Tuning a minibinder against a ThiS family protein

The surface covered by this binder was a patch of strands and loops, bordered by short stretches of helix and running out toward the target's C-terminal tail. It mixed hydrophobic side chains with charged ones and exposed backbone. The target was a putative ThiS family protein from Nitrososphaerota, possibly a single domain of it, and the binder was a 93-residue minibinder. Every structure and binding effect described here was inferred by computation, not observed in an experiment.

Target sequence: MITIKLLGGARKSFDSESIILDVNSITIGDLLEHLLSIKPNNTLDLDTKNILVAVNGIDSSALEGRNTLIQTNDTVSIIPVIHGGA

Starting binder sequence: GKGVRVVIDKDEDYITYILDIDENGKILLTVQLEDEEKKYTKEEKKKIKDEAIEDVKKYFKKNLGSKVKSFKPNSYEIGKDLISVEAELFLLN

Computed backbone of the complex, before any changes:
Amino acid sequence: MITIKLLGGARKSFDSESIILDVNSITIGDLLEHLLSIKPNNTLDLDTKNILVAVNGIDSSALEGRNTLIQTNDTVSIIPVIHGGA
Amino acid sequence: GKGVRVVIDKDEDYITYILDIDENGKILLTVQLEDEEKKYTKEEKKKIKDEAIEDVKKYFKKNLGSKVKSFKPNSYEIGKDLISVEAELFLLN
């Protein structure tokens, strides 16, 4: 199983703090497509162009990006980025 | 790559630290204040900033140990929903 931890606005997008996937592996690209497909219609939008996807605390851009393979017992965090402003 | 981004969440406080670390040890620490129902005073945000700096020092000590020479916060900016800290990490060769 793979645990998807939802942070910030992502909790509101899915009305949950986490999602458990009963699979052995999935790429980040396929994960994002899956998340968009299961997102409820009347919740906060999830802007996949402005989120961080971290695998065990490391942002996926330092790995293989959307091709990064997530495996059993990995923890994935979905973090919407807050843009600065006073 | 050119640098790395590390995410540290303080789940119980609805606060997330995002560390951007470049190849020269330059760091941008972004503290995201994710609890929309909680309003922080400027003084509370300064305390959150100080705690974030200490937590990042502990993170580097834990993960890099004796390789850490120093961690020097240089400046900060307090925003509505985030705090930015510019810092430098110095490593022993």
């Amino acid at each position: 199983m793979i645990t998807i931890k939802l942070l910030g606005g992502a909790r509101k997008s899915f009305d949950s703090e986490s999602i458990i996937l009963d699979v052995n592996s999935i790429t980040i690209g396929d994960l994002l497509e899956h998340l968009l497909s299961i997102k409820p219609n009347n919740t906060l939008d999830l802007d996949t162009k402005n989120i961080l996807v971290a695998v065990n605390g490391i942002d996926s851009s330092a790995l293989e990006g959307r091709n990064t393979l997530i495996q059993t017992n990995d923890t994935v965090s979905i973090i919407p980025v807050i843009h600065g402003g006073a | 790559g050119k640098g790395v981004r590390v995410v540290i969440d303080k789940d119980e406080d609805y606060i997330t630290y995002i560390l951007d670390i470049d190849e020269n040890g330059k760091i941008l620490l972004t503290v995201q204040l994710e609890d929309e129902e909680k309003k922080y005073t400027k003084e509370e945000k300064k305390k959150i900033k100080d705690e974030a700096i200490e937590d990042v020092k502990k993170y580097f000590k834990k993960n890099l140990g004796s390789k850490v020479k120093s961690f020097k916060p240089n400046s900060y900016e307090i925003g509505k929903d985030l705090i930015s800290v510019e810092a430098e990490l110095f490593l022993l060769n």

Each step made a single edit to the best design so far and was compared with that design.

The first step was Asp11Tyr, in a binder loop. The starting design had no reliable placement on the target, so the aspartate had no contacts to report. The modelled interaction got stronger, and the edit was kept. The tyrosine lay against the target's Lys5, Leu7 and Arg11, and its backbone hydrogen-bonded to Arg11. A broad ring probably suited the leucine and the long hydrocarbon stems of the two basic residues.

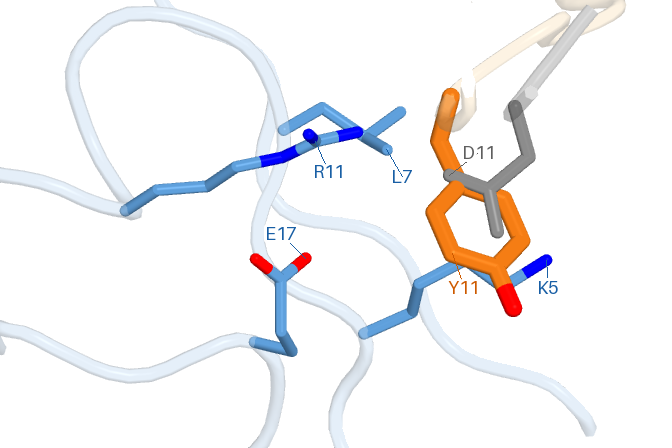
Asp11Tyr near the target's Lys5, Leu7, Arg11 and Glu17, with the old side chain gray, the new one orange and target residues blue. Here and below, any dashes link polar atoms that lie close in one sampled model; the text goes by what most predictions agree on, which may be fewer bonds.

Next came Gln32Thr, in the binder's third strand. The glutamine hydrogen-bonded to the backbone of the target's Pro80 and Ile82 and rested against Val81 and Ile82. With threonine, the modelled interaction became much weaker, and the edit was dropped. The binder no longer had a dependable position, perhaps because threonine was too short to reach those backbone groups.

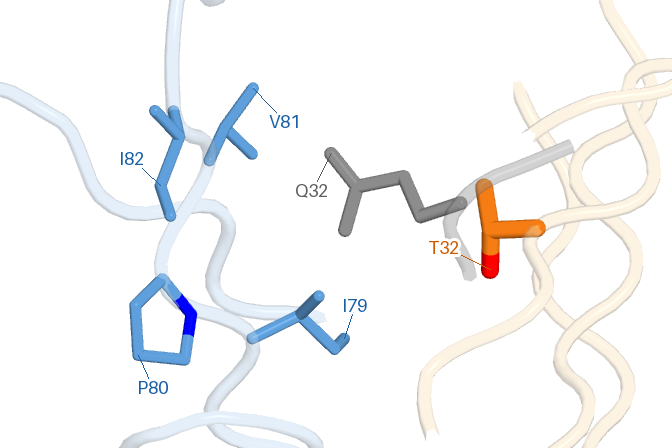
Gln32Thr beside the target's Ile79, Pro80, Val81 and Ile82.

Tyr14Trp changed a residue in the binder's second strand that leaned on the target's Arg11. This strengthened the modelled interaction, so Trp14 joined Tyr11 in the best design so far. The tryptophan kept the Arg11 contact and also reached the target's Gly8. Glycine leaves the backbone uncovered, and the larger double ring likely made use of that open surface.

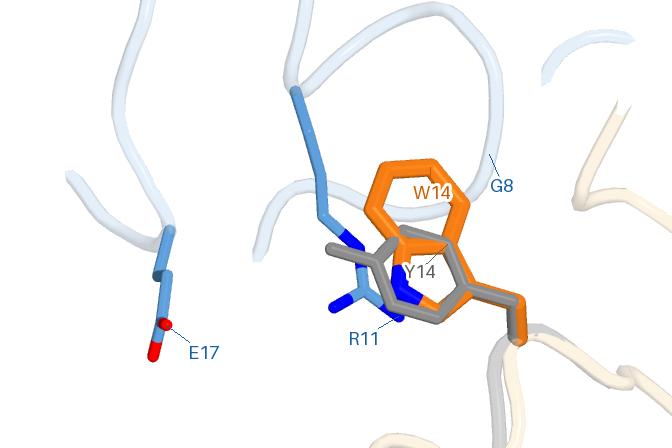
Tyr14Trp with the target's Gly8, Arg11 and Glu17.

In the binder's first strand, Arg5Thr replaced an arginine that touched the target's Leu52 and Asp59 and shared a backbone-to-backbone hydrogen bond with Asp59. The modelled interaction got weaker, and arginine stayed. Threonine preserved the hydrogen bond and the Asp59 contact but lost Leu52. Arginine's long stem seemed to supply useful packing, and its charge may also have suited the nearby aspartate.

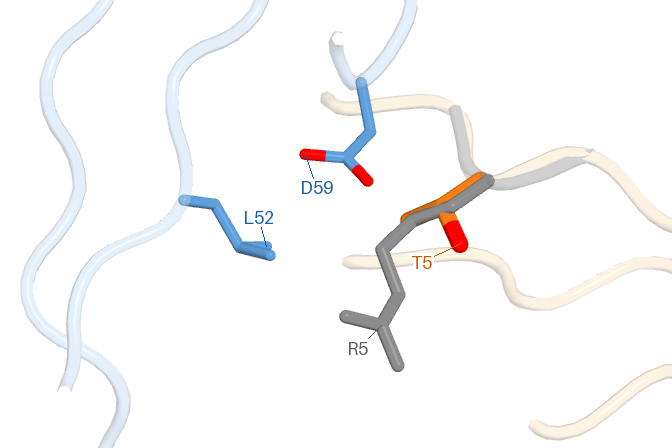
Arg5Thr next to the target's Leu52 and Asp59.

The following step was Tyr11Gly. By now the binder's tyrosine touched the target's Lys5, Leu7, Arg11 and Glu17 and hydrogen-bonded to the backbone of Leu6 and Glu17, while its own backbone still bonded to Arg11. The modelled interaction weakened sharply, and the edit was discarded. No trustworthy arrangement of the two proteins remained. Glycine offered no side chain for packing and may have loosened the loop as well.

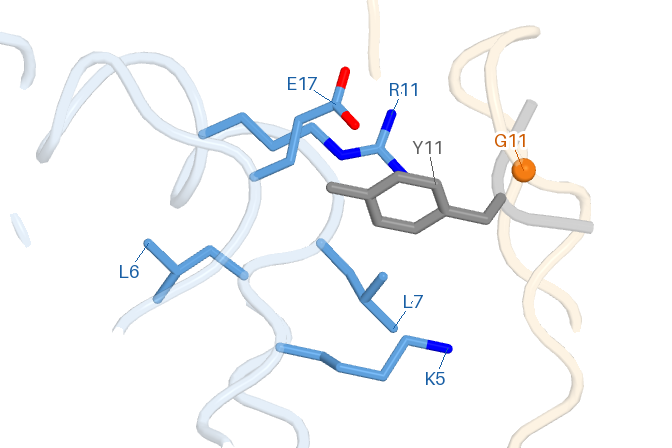
Tyr11Gly among the target's Lys5, Leu6, Leu7, Arg11 and Glu17.

Tyr11Asp put the original residue back in place of that same ring, this time with Trp14 present in the binder. The result was a far weaker modelled interaction, so tyrosine remained. As at the start, the binder could not be placed reliably. A negative charge might seem a match for the target's Lys5 and Arg11, but it apparently could not replace the ring's coverage.

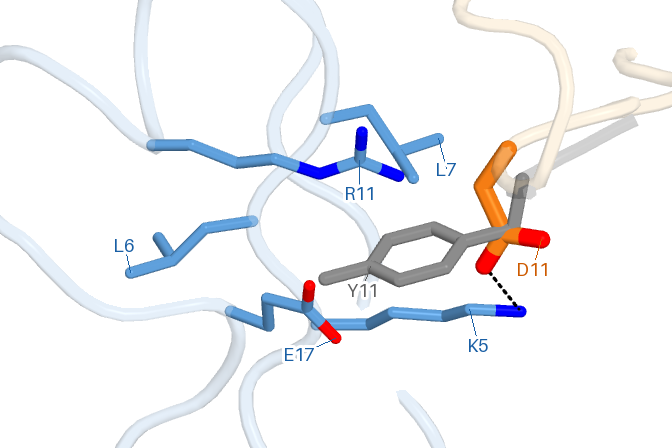
Tyr11Asp with the target's Lys5, Leu6, Leu7, Arg11 and Glu17.

Tyr11His offered a different aromatic ring for the site stretching from the target's Leu7 to Glu17. The modelled interaction again became much weaker, and the edit was set aside. The binder's position was uncertain here too. Histidine is shorter and more polar than tyrosine, so it probably could not both cover the leucine and reach the backbone hydrogen-bond partners.

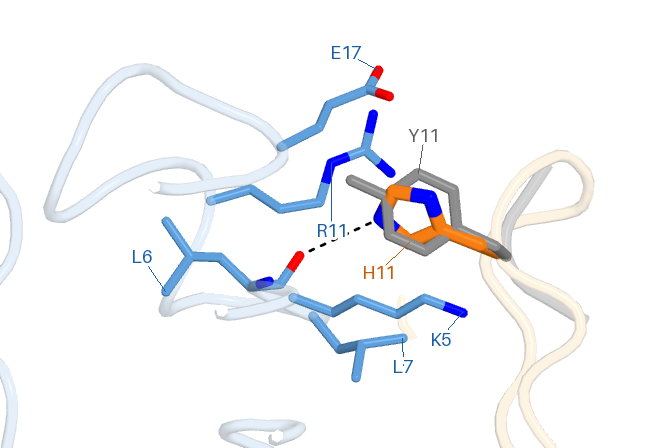
Tyr11His amid the target's Lys5, Leu6, Leu7, Arg11 and Glu17.

Arg5Trp placed a large ring where the binder's arginine lay across the target's Leu52 and Asp59. It left the modelled interaction far weaker and was not kept. No convincing docked arrangement emerged. Tryptophan has ample hydrophobic surface, but its rigid bulk may have fitted poorly where the two backbones met, and it lacked arginine's charge.

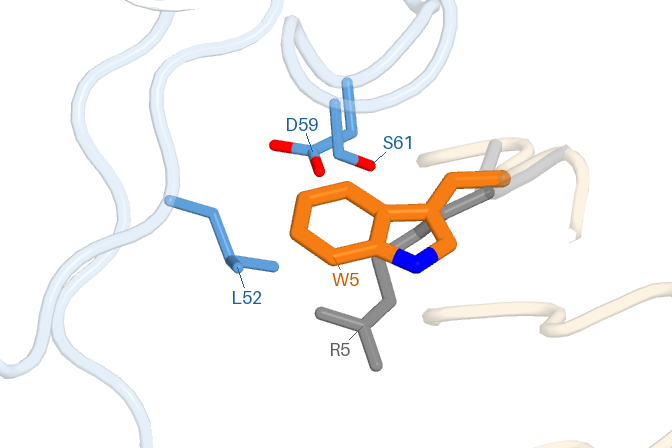
Arg5Trp, laid onto the earlier design's pose, with the target's Leu52, Asp59 and Ser61.

Asp81Asn altered a binder loop residue that only grazed the target's Ile82. The modelled interaction grew stronger, and Asn81 was carried forward alongside Tyr11 and Trp14. The asparagine made the same faint contact, so the contacts did not explain the gain. Removing a negative charge near a hydrophobic residue was one possible reason.

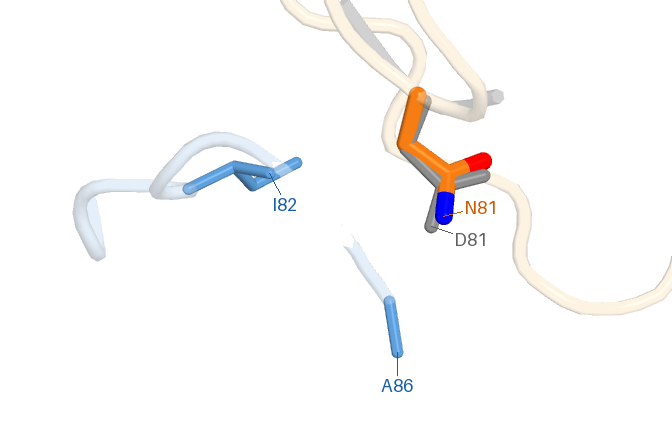
Asp81Asn near the target's Ile82 and Ala86.

One position along, in the binder's fifth strand, Leu82Phe replaced a leucine that sat against the target's Ile82 and His83. A weaker modelled interaction followed, and leucine was retained. Phenylalanine kept His83 but lost Ile82, which the binder's Glu34 now touched. The branched leucine presumably fitted against the isoleucine more closely than a flat ring could.

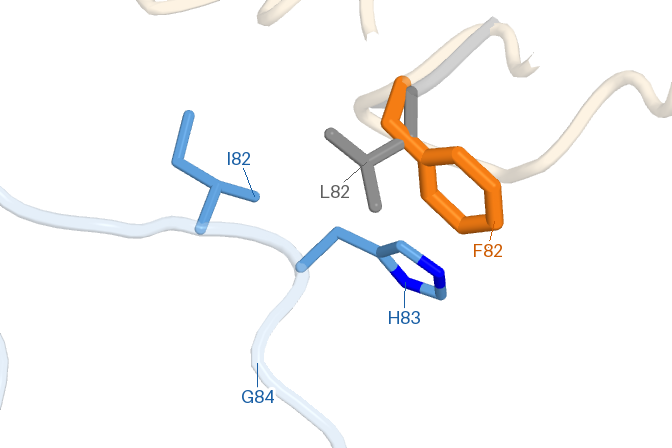
Leu82Phe alongside the target's Ile82, His83 and Gly84.

Trp14Phe tried a single ring where the binder's tryptophan covered the target's Gly8 and Arg11. The modelled interaction got much weaker, so tryptophan stayed. Phenylalanine touched only Arg11, just as the original tyrosine had. Both single rings missed Gly8, which suggested that tryptophan's extra reach mattered, although that contact alone may not account for so large a drop.

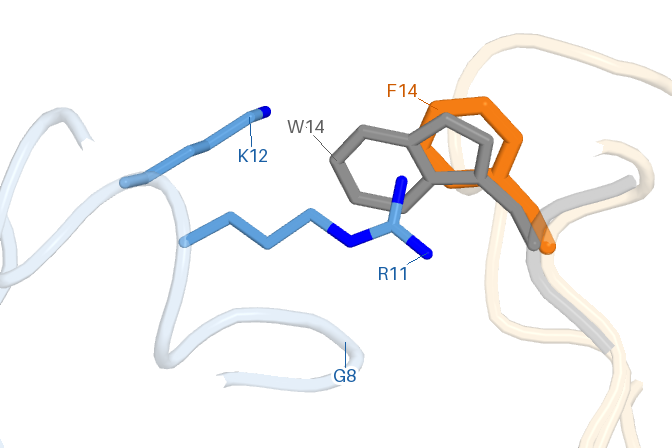
Trp14Phe with the target's Gly8, Arg11 and Lys12.

Glu34Met changed a binder loop residue that rested on the target's Gly8. This greatly weakened the modelled interaction, and the edit was dropped. Yet methionine touched more of the target, adding Leu7 and Pro80 to Gly8, so the contacts did not account for the loss. Glutamate's charge may have been useful near the target's basic residues, or methionine may have disturbed the fit of its neighbors.

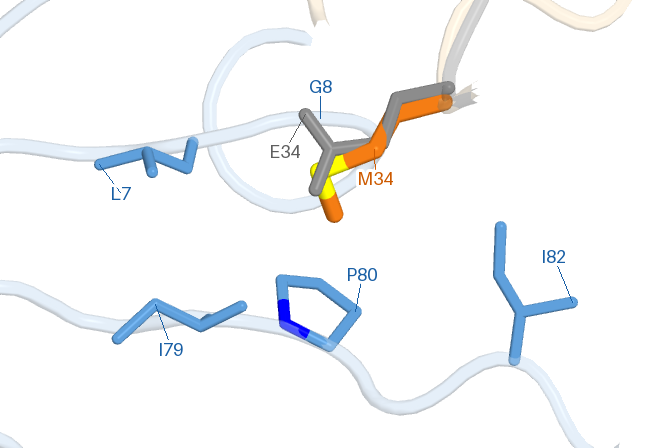
Glu34Met among the target's Leu7, Gly8, Ile79, Pro80 and Ile82.

Lys80Met came next, at a binder loop position with no lasting contact with the target. The modelled interaction was essentially unchanged, and the best design so far kept its lysine. Methionine found no consistent partner either, which was probably why trading a charged side chain for a hydrophobic one mattered so little.

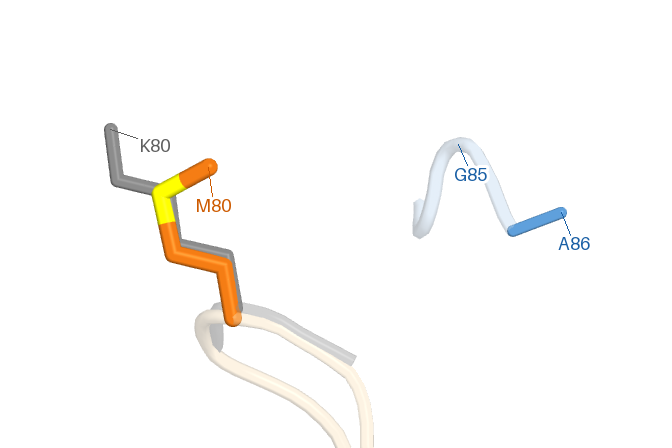
Lys80Met with the target's Gly85 and Ala86.

Gln32Tyr returned to the binder glutamine that bonded to the backbone of the target's Pro80 and Ile82 and touched Val81 and Ile82. The modelled interaction became far weaker, and glutamine stayed. The variant had no well-defined place on the target. Tyrosine had length to spare, but its stiff ring and single hydroxyl probably could not reproduce the amide's hydrogen bonds.

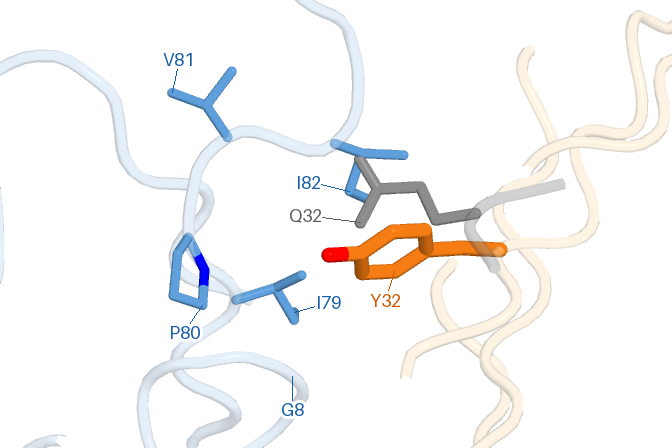
Gln32Tyr near the target's Gly8, Ile79, Pro80, Val81 and Ile82.

Gln32Asp put a small acidic side chain in place of the same backbone-binding amide. It too made the modelled interaction much weaker and was discarded, with the binder's placement again unresolved. Aspartate is shorter than glutamine and normally cannot donate a hydrogen bond. Together, the three replacements suggested that this site needed both glutamine's reach and its ability to donate and accept.

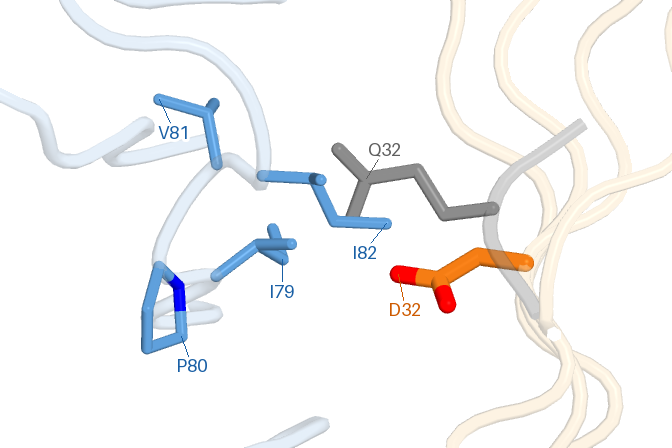
Gln32Asp beside the target's Ile79, Pro80, Val81 and Ile82.

Back in the binder's first strand, Val6Lys replaced a valine that just brushed the target's Gly57 and Ile58. The modelled interaction weakened greatly, so valine was kept. The binder lost any reliable placement, which such light contacts could hardly explain. Valine favors strand structure, and it may have steadied the segment in which its neighbors, Arg5 and Val7, bonded to the target's backbone.

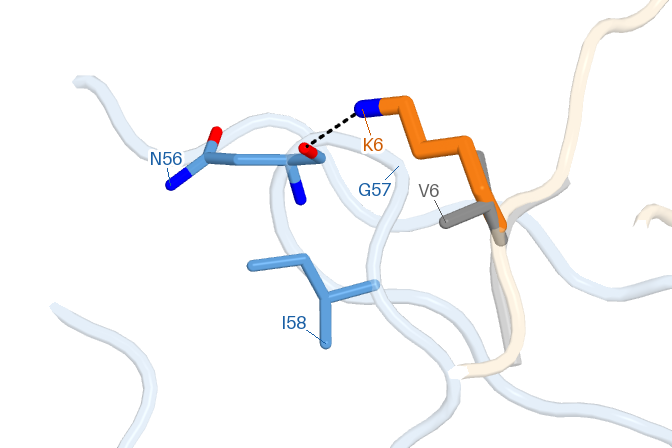
Val6Lys with the target's Asn56, Gly57 and Ile58.

Arg5Tyr set a tyrosine where the binder's arginine met the target's Leu52 and Asp59. The modelled interaction came out far weaker, and arginine remained. As with tryptophan, no credible docked position survived. Threonine had at least preserved the backbone pairing, so this position seemed to tolerate a small side chain more readily than a bulky ring, while preferring a long, flexible, positive one.

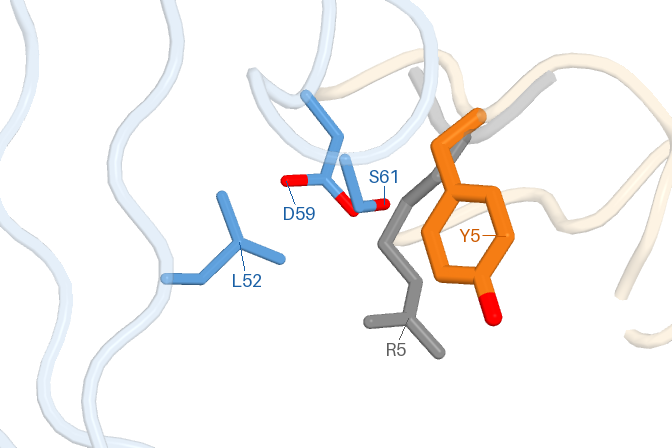
Arg5Tyr next to the target's Leu52, Asp59 and Ser61.

The best design overall carried Asp11Tyr, Tyr14Trp and Asp81Asn. Its modelled interaction was far stronger than that of the starting design, and its interface was predicted with confidence.

Final binder sequence: GKGVRVVIDKYEDWITYILDIDENGKILLTVQLEDEEKKYTKEEKKKIKDEAIEDVKKYFKKNLGSKVKSFKPNSYEIGKNLISVEAELFLLN

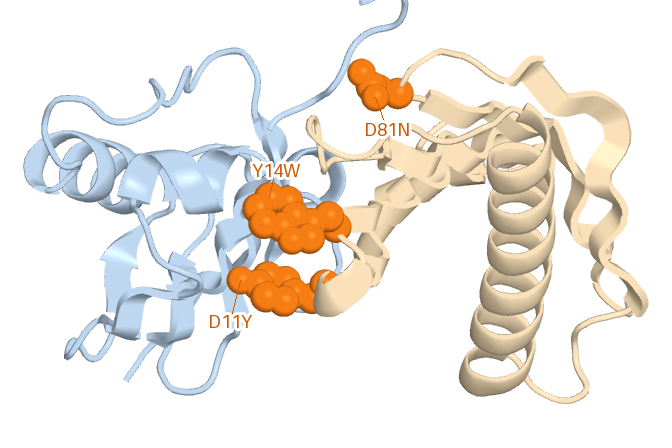
The whole final complex, with the target pale blue, the binder pale orange and the side chains that differ from the start as orange spheres.

The predictions favored a binder that held this target in three areas. Around the target's Lys5, Leu7, Gly8 and Arg11, they favored two particular rings: tyrosine at binder position 11, for packing and hydrogen bonds to the target's backbone, and tryptophan at 14, to span Gly8 and Arg11. The binder's Glu34 also touched Gly8, and its Asp9 formed a salt bridge with Lys5, though Asp9 was never varied.

In the second area, the binder's Arg5 and Val7 paired their backbones with the target's Asp59 and Gly57. The predictions preferred long, flexible arginine at position 5 and valine over lysine at 6. Untested hydrophobic contacts surrounded this pairing, with the binder's Val4 on the target's Ala62, Val7 on Ala54 and Ile79, and Ile18 on Leu52. In the third area, along the target's Pro80 to His83, the predictions favored a glutamine amide at binder position 32, a branched leucine at 82 and, for less clear reasons, neutral asparagine at 81.

The predictions argued against smaller side chains at binder positions 11 and 14, aromatic rings at 5, 32 and 82, short polar substitutes at 5 and 32, lysine at 6 and methionine at 34. Extra hydrophobic surface was no guarantee of stronger predicted binding, and it seemed to help only where its shape matched the target and the existing hydrogen bonds stayed intact.